The target was the gamma-butyrobetaine hydroxylase-like N-terminal domain-containing protein of an Acidobacteriota bacterium.

Target sequence: MKPARIEIFPSGELGIVWEDGHESFYPGKDLRCQCRCALCVDEATGRKILDDARVPGDVRPARADPVGNYGINIAFSDGHSTGIYANRWLREHCPCGGPH

Starting antibody Fv, with heavy (HC) and light (LC) chains each numbered sequentially: VH: EVQLVESGGGLVQPGGSLRLSCAASGFTIDRDLMHWVRQAPGKGLEWVASIFLKTGFTSYADSVKGRFTISADTSKNTAYLQMNSLRAEDTAVYYCARDLTVTTGLGVTQYGVGLDYWGQGTLVTVSS VL: DIQMTQSPSSLSASVGDRVTITCRASQSISDYLAWYQQKPGKAPKLLIYSASSLQSGVPSRFSGSRSGTDFTLTISSLQPEDFATYYCQQLYRLPFTFGQGTKVEIK

The two are predicted to dock like this:
């Protein structure tokens, strides 16, 4: 499933309208704290390096760039921009509580 | 053509109330971030409040929090600023403004990038 | 709160001069910066959004640029109608703060 539209809100959410019409709204801090890039997760051990307590409570997406057909690179207001979020992961982790 | 028209300003005593209106035409207010910005005589611009009906978002400057309420009526395409417990320092010209939305060719839409349309302003004077 | 510091507070220049106004953010705001022109008795007018994008209908003598947290509005050849006060505004983080303004006077 691919995003049809990506929305960046000054209130701190990332929005996705999916090709099937489903809409997802992701709080910026939740996304930031779940980044799986090599700066946030130790590649060799899988241990989380990122300390969630050091992420600002008001962190927000500042840019979003589609990567191929499989993911989205999200740059955040704390200066972190190395995370690529797979489309499948985003769909599966939609906070709406409804079917995915 | 996009237009914003403020009304409801006037002279009021300290502790009084006023409701400002911002009638919009050429767009629907439920799709855009809307702002109130004020300017005291001879002073600079101060952001007062914002509303974004798409997300249910409202926010206020600390100087007005608890006294002012931003709202909107989509059936009248009008935003409002309810101002209670007015003080002398609230004396200003009050502008409403629409925020610009930018969409890239990659389908990424950014809200909140600049105030592209402003009303003419309405003067609020708080004086004994 | 993010503070926006404009410099200079005022300047005088002649028609045809290159004029530069600077706005510094107290922290990173990415490209979320707008520039406005306000003439006496009028509402502000958007000139530049996203730090460097020229608003429709604004003359090309106006341009914006960014270096880190320093933002610059440039008027390449000042015209008599450019006598005004100029404001920057960040829209990155609430509250959406303005700079204090720069008054441009024509000699």
């Amino acid at each position: 499933m691919k995003p049809a539209r990506i929305e960046i809100f000054p209130s701190g959410e990332l929005g996705i309208v999916w090709e099937d019409g489903h809409e997802s709204f992701y709080p910026g801090k939740d996304l930031r704290c779940q980044c799986r890039c090599a700066l946030c997760v130790d590649e060799a051990t899988g241990r989380k390096i990122l300390d969630d307590a050091r992420v600002p409570g008001d962190v927000r997406p500042a840019r979003a760039d589609p990567v191929g057909n499989y993911g989205i690179n999200i740059a955040f207001s704390d200066g972190h921009s190395t995370g690529i979020y797979a489309n499948r992961w985003l769909r599966e982790h939609c906070p709406c509580g409804g079917p995915h | 053509e996009v237009q914003l028209v403020e009304s409801g300003g006037g002279l009021v005593q300290p502790g009084g109330s006023l409701r400002l209106s911002c009638a919009a035409s050429g767009f629907t207010i439920d799709r855009d971030l809307m702002h109130w910005v004020r300017q005291a005589p001879g002073k600079g611009l101060e952001w007062v409040a914002s509303i974004f009906l798409k997300t249910g978002f409202t926010s206020y400057a600390d100087s007005v929090k608890g006294r002012f309420t931003i709202s909107a009526d989509t059936s009248k395409n009008t935003a409002y600023l309810q101002m209670n417990s007015l003080r002398a320092e609230d004396t200003a010209v009050y502008y409403c403004a629409r925020d610009l939305t930018v969409t890239t060719g990659l389908g990424v839409t950014q809200y909140g990038v600049g105030l592209d349309y402003w009303g003419q302003g309405t003067l609020v004077t708080v004086s004994s | 709160d993010i503070q926006m510091t404009q410099s200079p507070s005022s300047l005088s220049a002649s028609v045809g001069d290159r004029v530069t106004i600077t706005c510094r953010a107290s922290q990173s705001i990415s490209d979320y910066l707008a520039w406005y022109q306000q003439k006496p008795g009028k509402a502000p007018k958007l000139l530049i959004y996203s730090a460097s994008s020229l608003q429709s209908g604004v003359p090309s003598r106006f341009s914006g640029s960014r270096s880190g947290t320093d933002f610059t509005l440039t008027i390449s050849s000042l015209q008599p109608e450019d006598f005004a006060t100029y404001y920057c505004q960040q829209l990155y983080r609430l509250p959406f703060t303005f700079g204090q303004g720069t008054k441009v006077e024509i000699k």

All structures and effects described here were computed, and none was confirmed by experiment.

The first mutant changed Y to W at HC position 111, in CDR-H3. The tyrosine had hydrogen-bonded to target E7, packed against E7 and F9, and paired its backbone with I8. The mutant was predicted to bind worse than the parent sequence. Tryptophan kept the backbone bond and the F9 contact but lost E7, suggesting that a larger ring could not replace the phenolic hydroxyl.

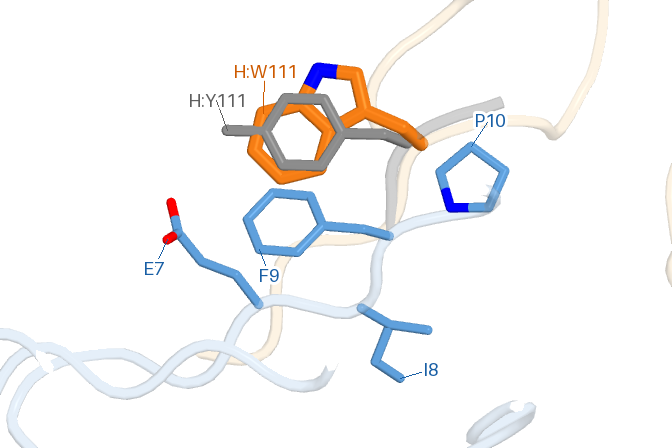
Y to W at HC position 111 with target E7, I8, F9 and P10, showing the old side chain in gray, the new one in orange and the target residues in blue. Throughout, dashed lines are the polar contacts of just the one model drawn; the text counts only contacts that most of the models share.

The next mutant combined L to V at HC position 33, T to S at HC 109, G to A at HC 112 and F to R at LC 96. HC T109 had formed backbone hydrogen bonds with target I6 and I8. HC L33 and G112 had grazed target P10, and LC F96 had rested against it. Predicted binding was far worse, and no reliable complex emerged. Placing a charge against the nonpolar proline may have been costly, but no single change could be blamed.

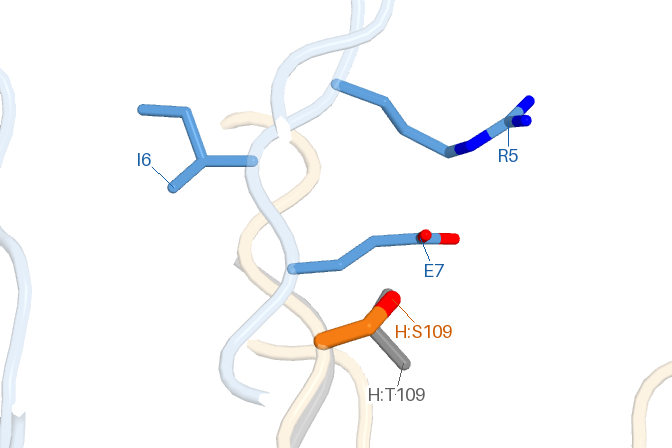
T to S at HC position 109, with target R5, I6 and E7.

F to Y at HC position 52 was paired with Q to E at HC position 110. The original residues had packed against target F9 and I8, respectively. Together the changes were predicted to destabilize the complex severely, leaving its geometry uncertain. Both added polarity beside hydrophobic side chains, a plausible but unresolved cause.

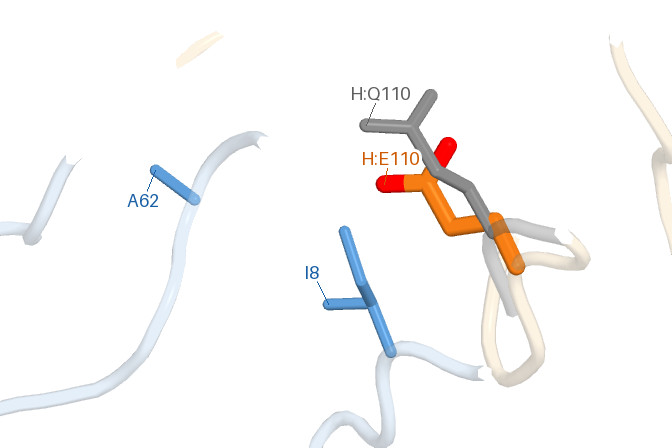
Q to E at HC position 110, with target I8 and A62.

HC Y111, which contacted target E7, I8 and F9, was then changed to T. This mutant was predicted to bind worse. Threonine preserved the backbone bond to I8 and touched P10, but reached neither E7 nor F9. Elsewhere, HC L33, K54 and T55 gained packing on target P10, F25 and E13, respectively, while LC Y32 lost its hydrogen bond to target R60. Since tryptophan had also lost E7, the position appeared to need tyrosine's combination of ring and distal hydroxyl.

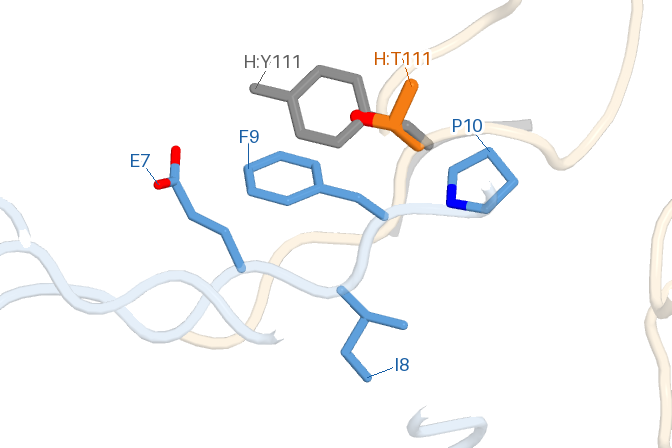
Y to T at HC position 111, with target E7, I8, F9 and P10.

S to G at LC position 30 altered a CDR-L1 residue with no persistent target contact. The change was predicted to destabilize the complex. Glycine made no steady contact either; LC Y32 stopped packing on target A62, and HC L33 settled against target P10. A more flexible loop might have been responsible, although the contacts offered no direct explanation.

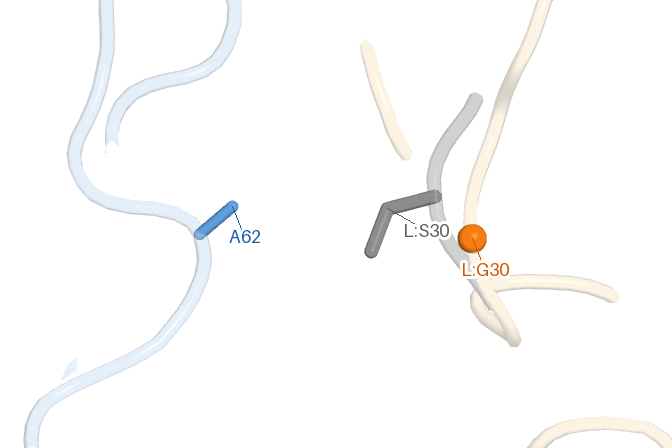
S to G at LC position 30, with target A62.

G to S at HC position 112 added a side chain where CDR-H3 had only brushed target P10. The mutant was predicted to bind far worse and could not be placed confidently on the target. The position probably lacked room for a side chain or required a backbone conformation favored by glycine. The alanine tried earlier fitted this reading, though it had accompanied other changes.

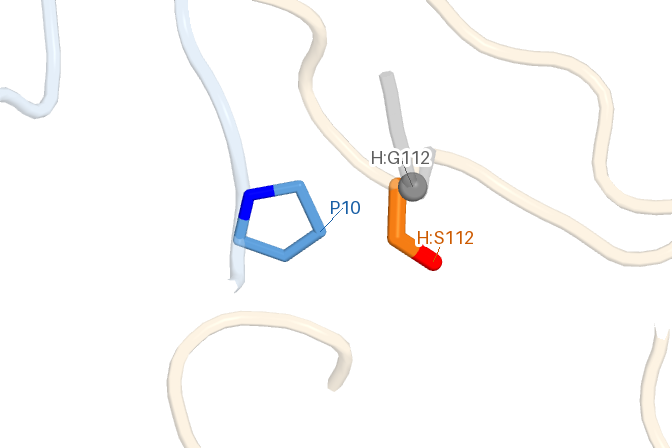
G to S at HC position 112 beside target P10, with the mutant superimposed on the pose of the parent sequence.

Another mutant carried K to R at HC position 54, F to S at HC 57, Q to W at HC 110 and S to T at LC 30. HC K54 had formed a salt bridge with target E7 while lying near the like-charged R5. HC F57 and Q110 had packed on target S11 and I8, respectively, and LC S30 had lacked a steady partner. The combination was predicted to destabilize the complex greatly, and no dependable pose was obtained. Lost aromatic packing or crowding near I8 could have contributed, but the effects were inseparable.

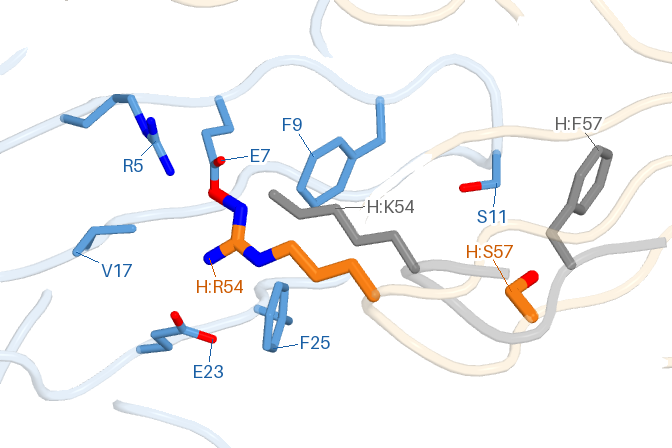
K to R at HC position 54 and F to S at HC position 57, with target R5, E7, F9, S11, V17, E23 and F25.

R to S at LC position 93 replaced a CDR-L3 arginine that had lain against target D58 and formed a salt bridge with it. With this change alone, the Fv was predicted to bind much worse, and its placement became unreliable. Serine has neither the length nor the charge to reproduce that interaction, which likely anchored the LC to this target loop.

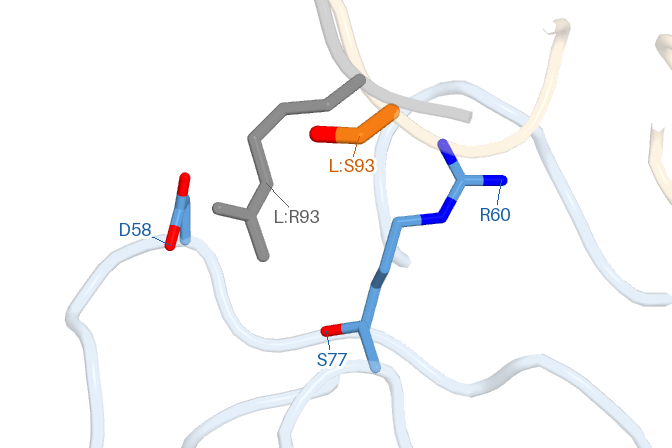
R to S at LC position 93, with target D58, R60 and S77.

At HC position 107, G was changed to Y. The glycine had shared a backbone hydrogen bond with target I6. Relative to the parent sequence, the mutant was predicted to bind worse. Tyrosine retained that bond and packed on target A4, R5, I6 and P66, but HC L106 lost target P66 and LC R93 no longer packed on target D58. The ring may have gained its contacts by disturbing the existing fit.

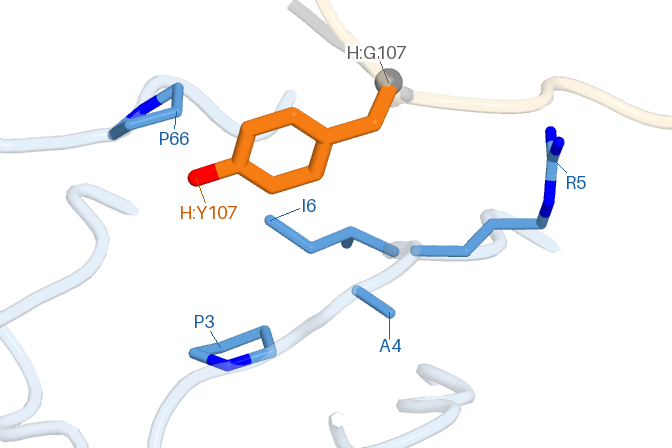
G to Y at HC position 107, with target P3, A4, R5, I6 and P66.

L to F at LC position 94 enlarged a CDR-L3 residue that had made no lasting target contact. This change was predicted to stabilize the complex, and the mutant became the parent sequence. Phenylalanine reached target P10, probably benefiting from the favorable packing of an aromatic face against a proline ring. HC T55 and T109 also gained contact with target E13 and R5, respectively, although the salt bridge from HC K54 to target E7 and the packing of LC R93 on target D58 were lost.

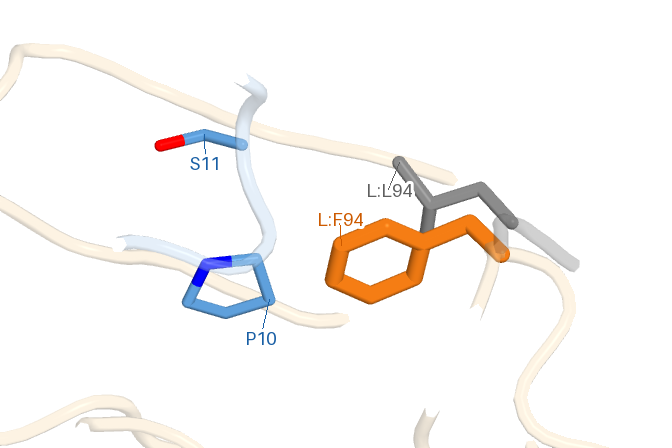
L to F at LC position 94, with target P10 and S11.

The new LC F94, resting on target P10, was next changed to W. The mutant was predicted to bind about equally well, so phenylalanine was retained. Tryptophan exchanged the packing for a hydrogen bond to the P10 backbone. HC F52 and Y111 gained P10 contacts and HC K54 recovered its bridge to target E7, whereas HC T109 lost target R5 and LC Y32 lost its bond to target R60. These gains and losses apparently balanced.

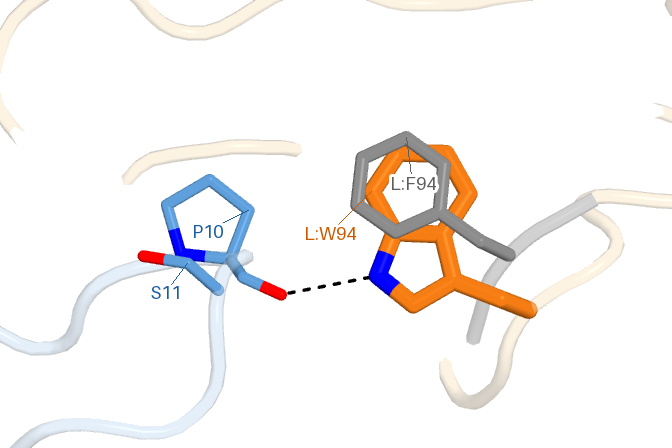
F to W at LC position 94, with target P10 and S11.

L to E at HC position 106 introduced a charge where leucine had made only marginal contact with target P66. Predicted binding was essentially unchanged, and the change was not kept. Glutamate packed on P66 but approached the like-charged target D65, so repulsion may have offset the closer contact.

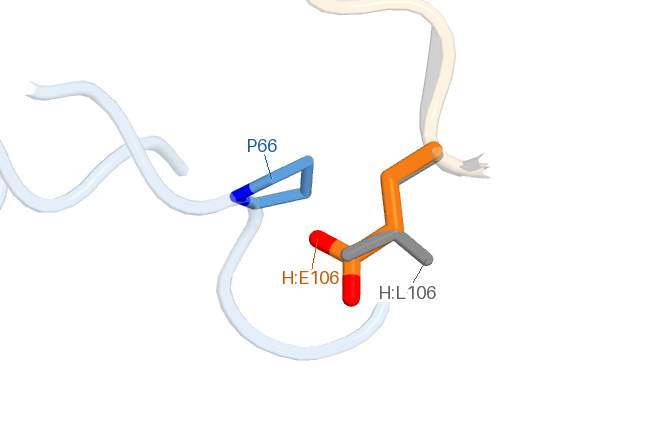
L to E at HC position 106, with target P66.

T to R at HC position 55 was combined with Q to I at HC position 110. The threonine had packed against target F9 and E13, and the glutamine against target I8. The double mutant was predicted to bind better and replaced the parent sequence. Arginine lay against F9 and F25 and formed a salt bridge with E13, while isoleucine only skimmed I8. A long side chain with a positive tip seemed well suited to this aromatic and acidic patch, but neither change was tested alone.

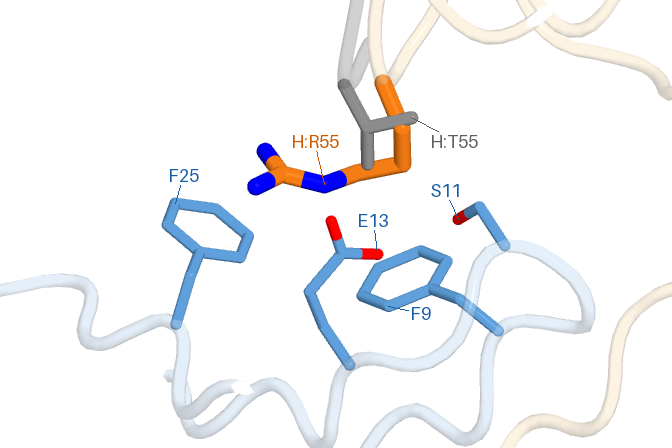
T to R at HC position 55, with target F9, S11, E13 and F25.

The following mutant combined T to I at HC position 58, T to I at HC 109, Y to F at LC 32 and L to V at LC 91. HC T58 had lacked a steady contact, and HC T109 had paired its backbone with target I6 and I8. LC Y32 had packed on target R60 and A62 and hydrogen-bonded to the A62 backbone, while LC L91 had grazed R60. The set was predicted to stabilize the complex and was carried forward whole.

HC I109 kept the backbone pairing and added packing on target R5 and E7, as might suit a hydrophobic, strand-favoring residue. LC F32 kept its packing without the hydrogen bond, and HC I58 and LC V91 remained peripheral. HC F52 gained target P10, HC L106 gained target D65 and LC Q27 hydrogen-bonded to target D58, while HC G107 lost its bond to target I6. The benefit could not be assigned to any one change.

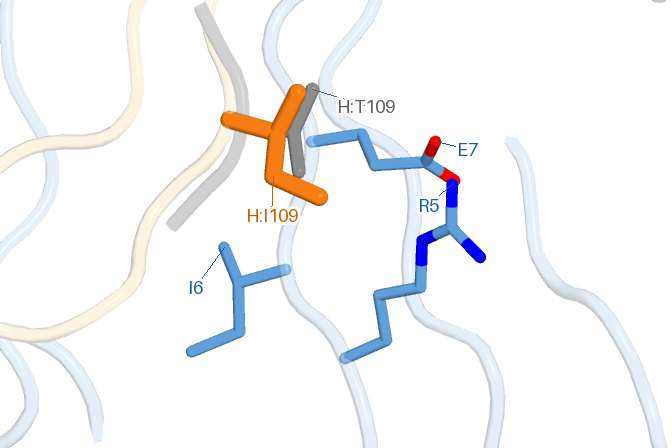
T to I at HC position 109, with target R5, I6 and E7.

F to E at LC position 32 replaced the ring lying against target R60 and A62. The mutant was predicted to bind worse than the parent sequence. Glutamate formed a salt bridge with R60 but gave up the packing; LC Q27 and Y92 also lost contacts with target D58, and LC S30 with target S77. Aromatic coverage of the arginine evidently mattered more than pairing its charge.

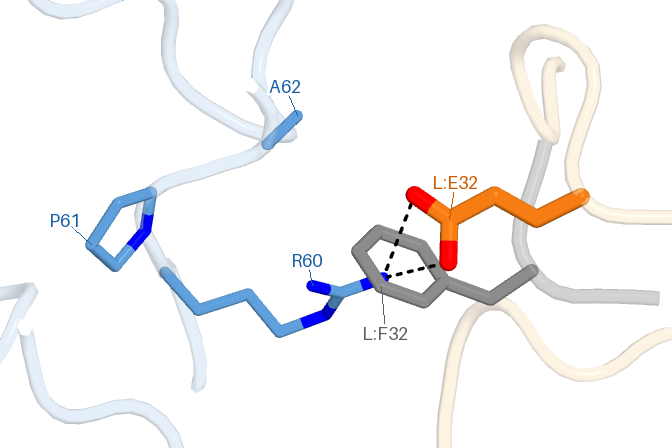
F to E at LC position 32, with target R60, P61 and A62.

A further mutant carried L to Y at HC position 106, Y to I at HC 111, G to L at HC 112 and S to R at LC 30. HC L106 had packed on target D65 and P66, HC Y111 had engaged target E7 through P10, HC G112 had brushed P10, and LC S30 had touched target S77. A large destabilization was predicted, with no trustworthy pose. This agreed with the earlier sensitivity of HC 111 and 112 and LC 30, without isolating a cause.

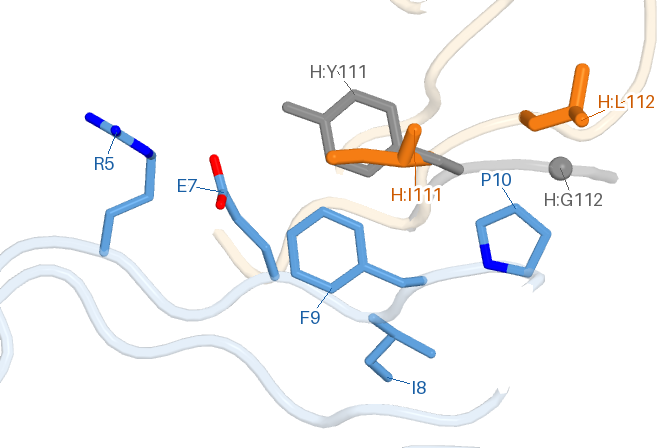
Y to I at HC position 111 and G to L at HC position 112, with target R5, E7, I8, F9 and P10.

The best design overall carried HC R55, I58, I109 and I110 and LC F32, V91 and F94. It had a confidently modelled interface and was predicted to bind far better than the starting Fv.

Best design: VH: EVQLVESGGGLVQPGGSLRLSCAASGFTIDRDLMHWVRQAPGKGLEWVASIFLKRGFISYADSVKGRFTISADTSKNTAYLQMNSLRAEDTAVYYCARDLTVTTGLGVIIYGVGLDYWGQGTLVTVSS VL: DIQMTQSPSSLSASVGDRVTITCRASQSISDFLAWYQQKPGKAPKLLIYSASSLQSGVPSRFSGSRSGTDFTLTISSLQPEDFATYYCQQVYRFPFTFGQGTKVEIK

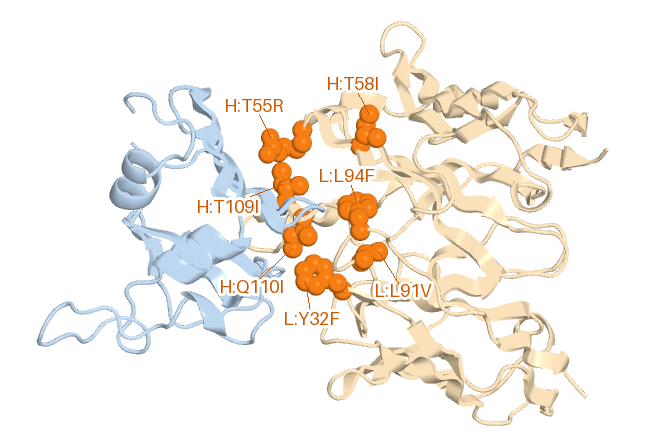
The whole final complex, with the target in pale blue, the Fv in pale orange and side chains differing from the start as orange spheres.

Overall, the predictions favored a CDR-H3 paired backbone to backbone with target I6 and I8, with hydrophobic residues at HC 108 to 110, tyrosine at HC 111 reaching target E7, and glycine at HC 107 and 112. They favored aromatic rings around target F9 and P10, at HC 52 and LC 94, and against target R60, at LC 32 and 92. Positive side chains suited the acidic sites, most clearly LC R93 at target D58. HC R55 at target E13 was supported only as part of a combination, and the bridge from HC K54 to target E7 came and went.

The predictions argued against replacing HC Y111, adding side chains at HC 107 or 112, introducing glycine at LC 30, exchanging arginine for serine at LC 93, or trading the ring at LC 32 for an acid. Extra contacts or a new salt bridge were not enough when they came at the expense of existing packing.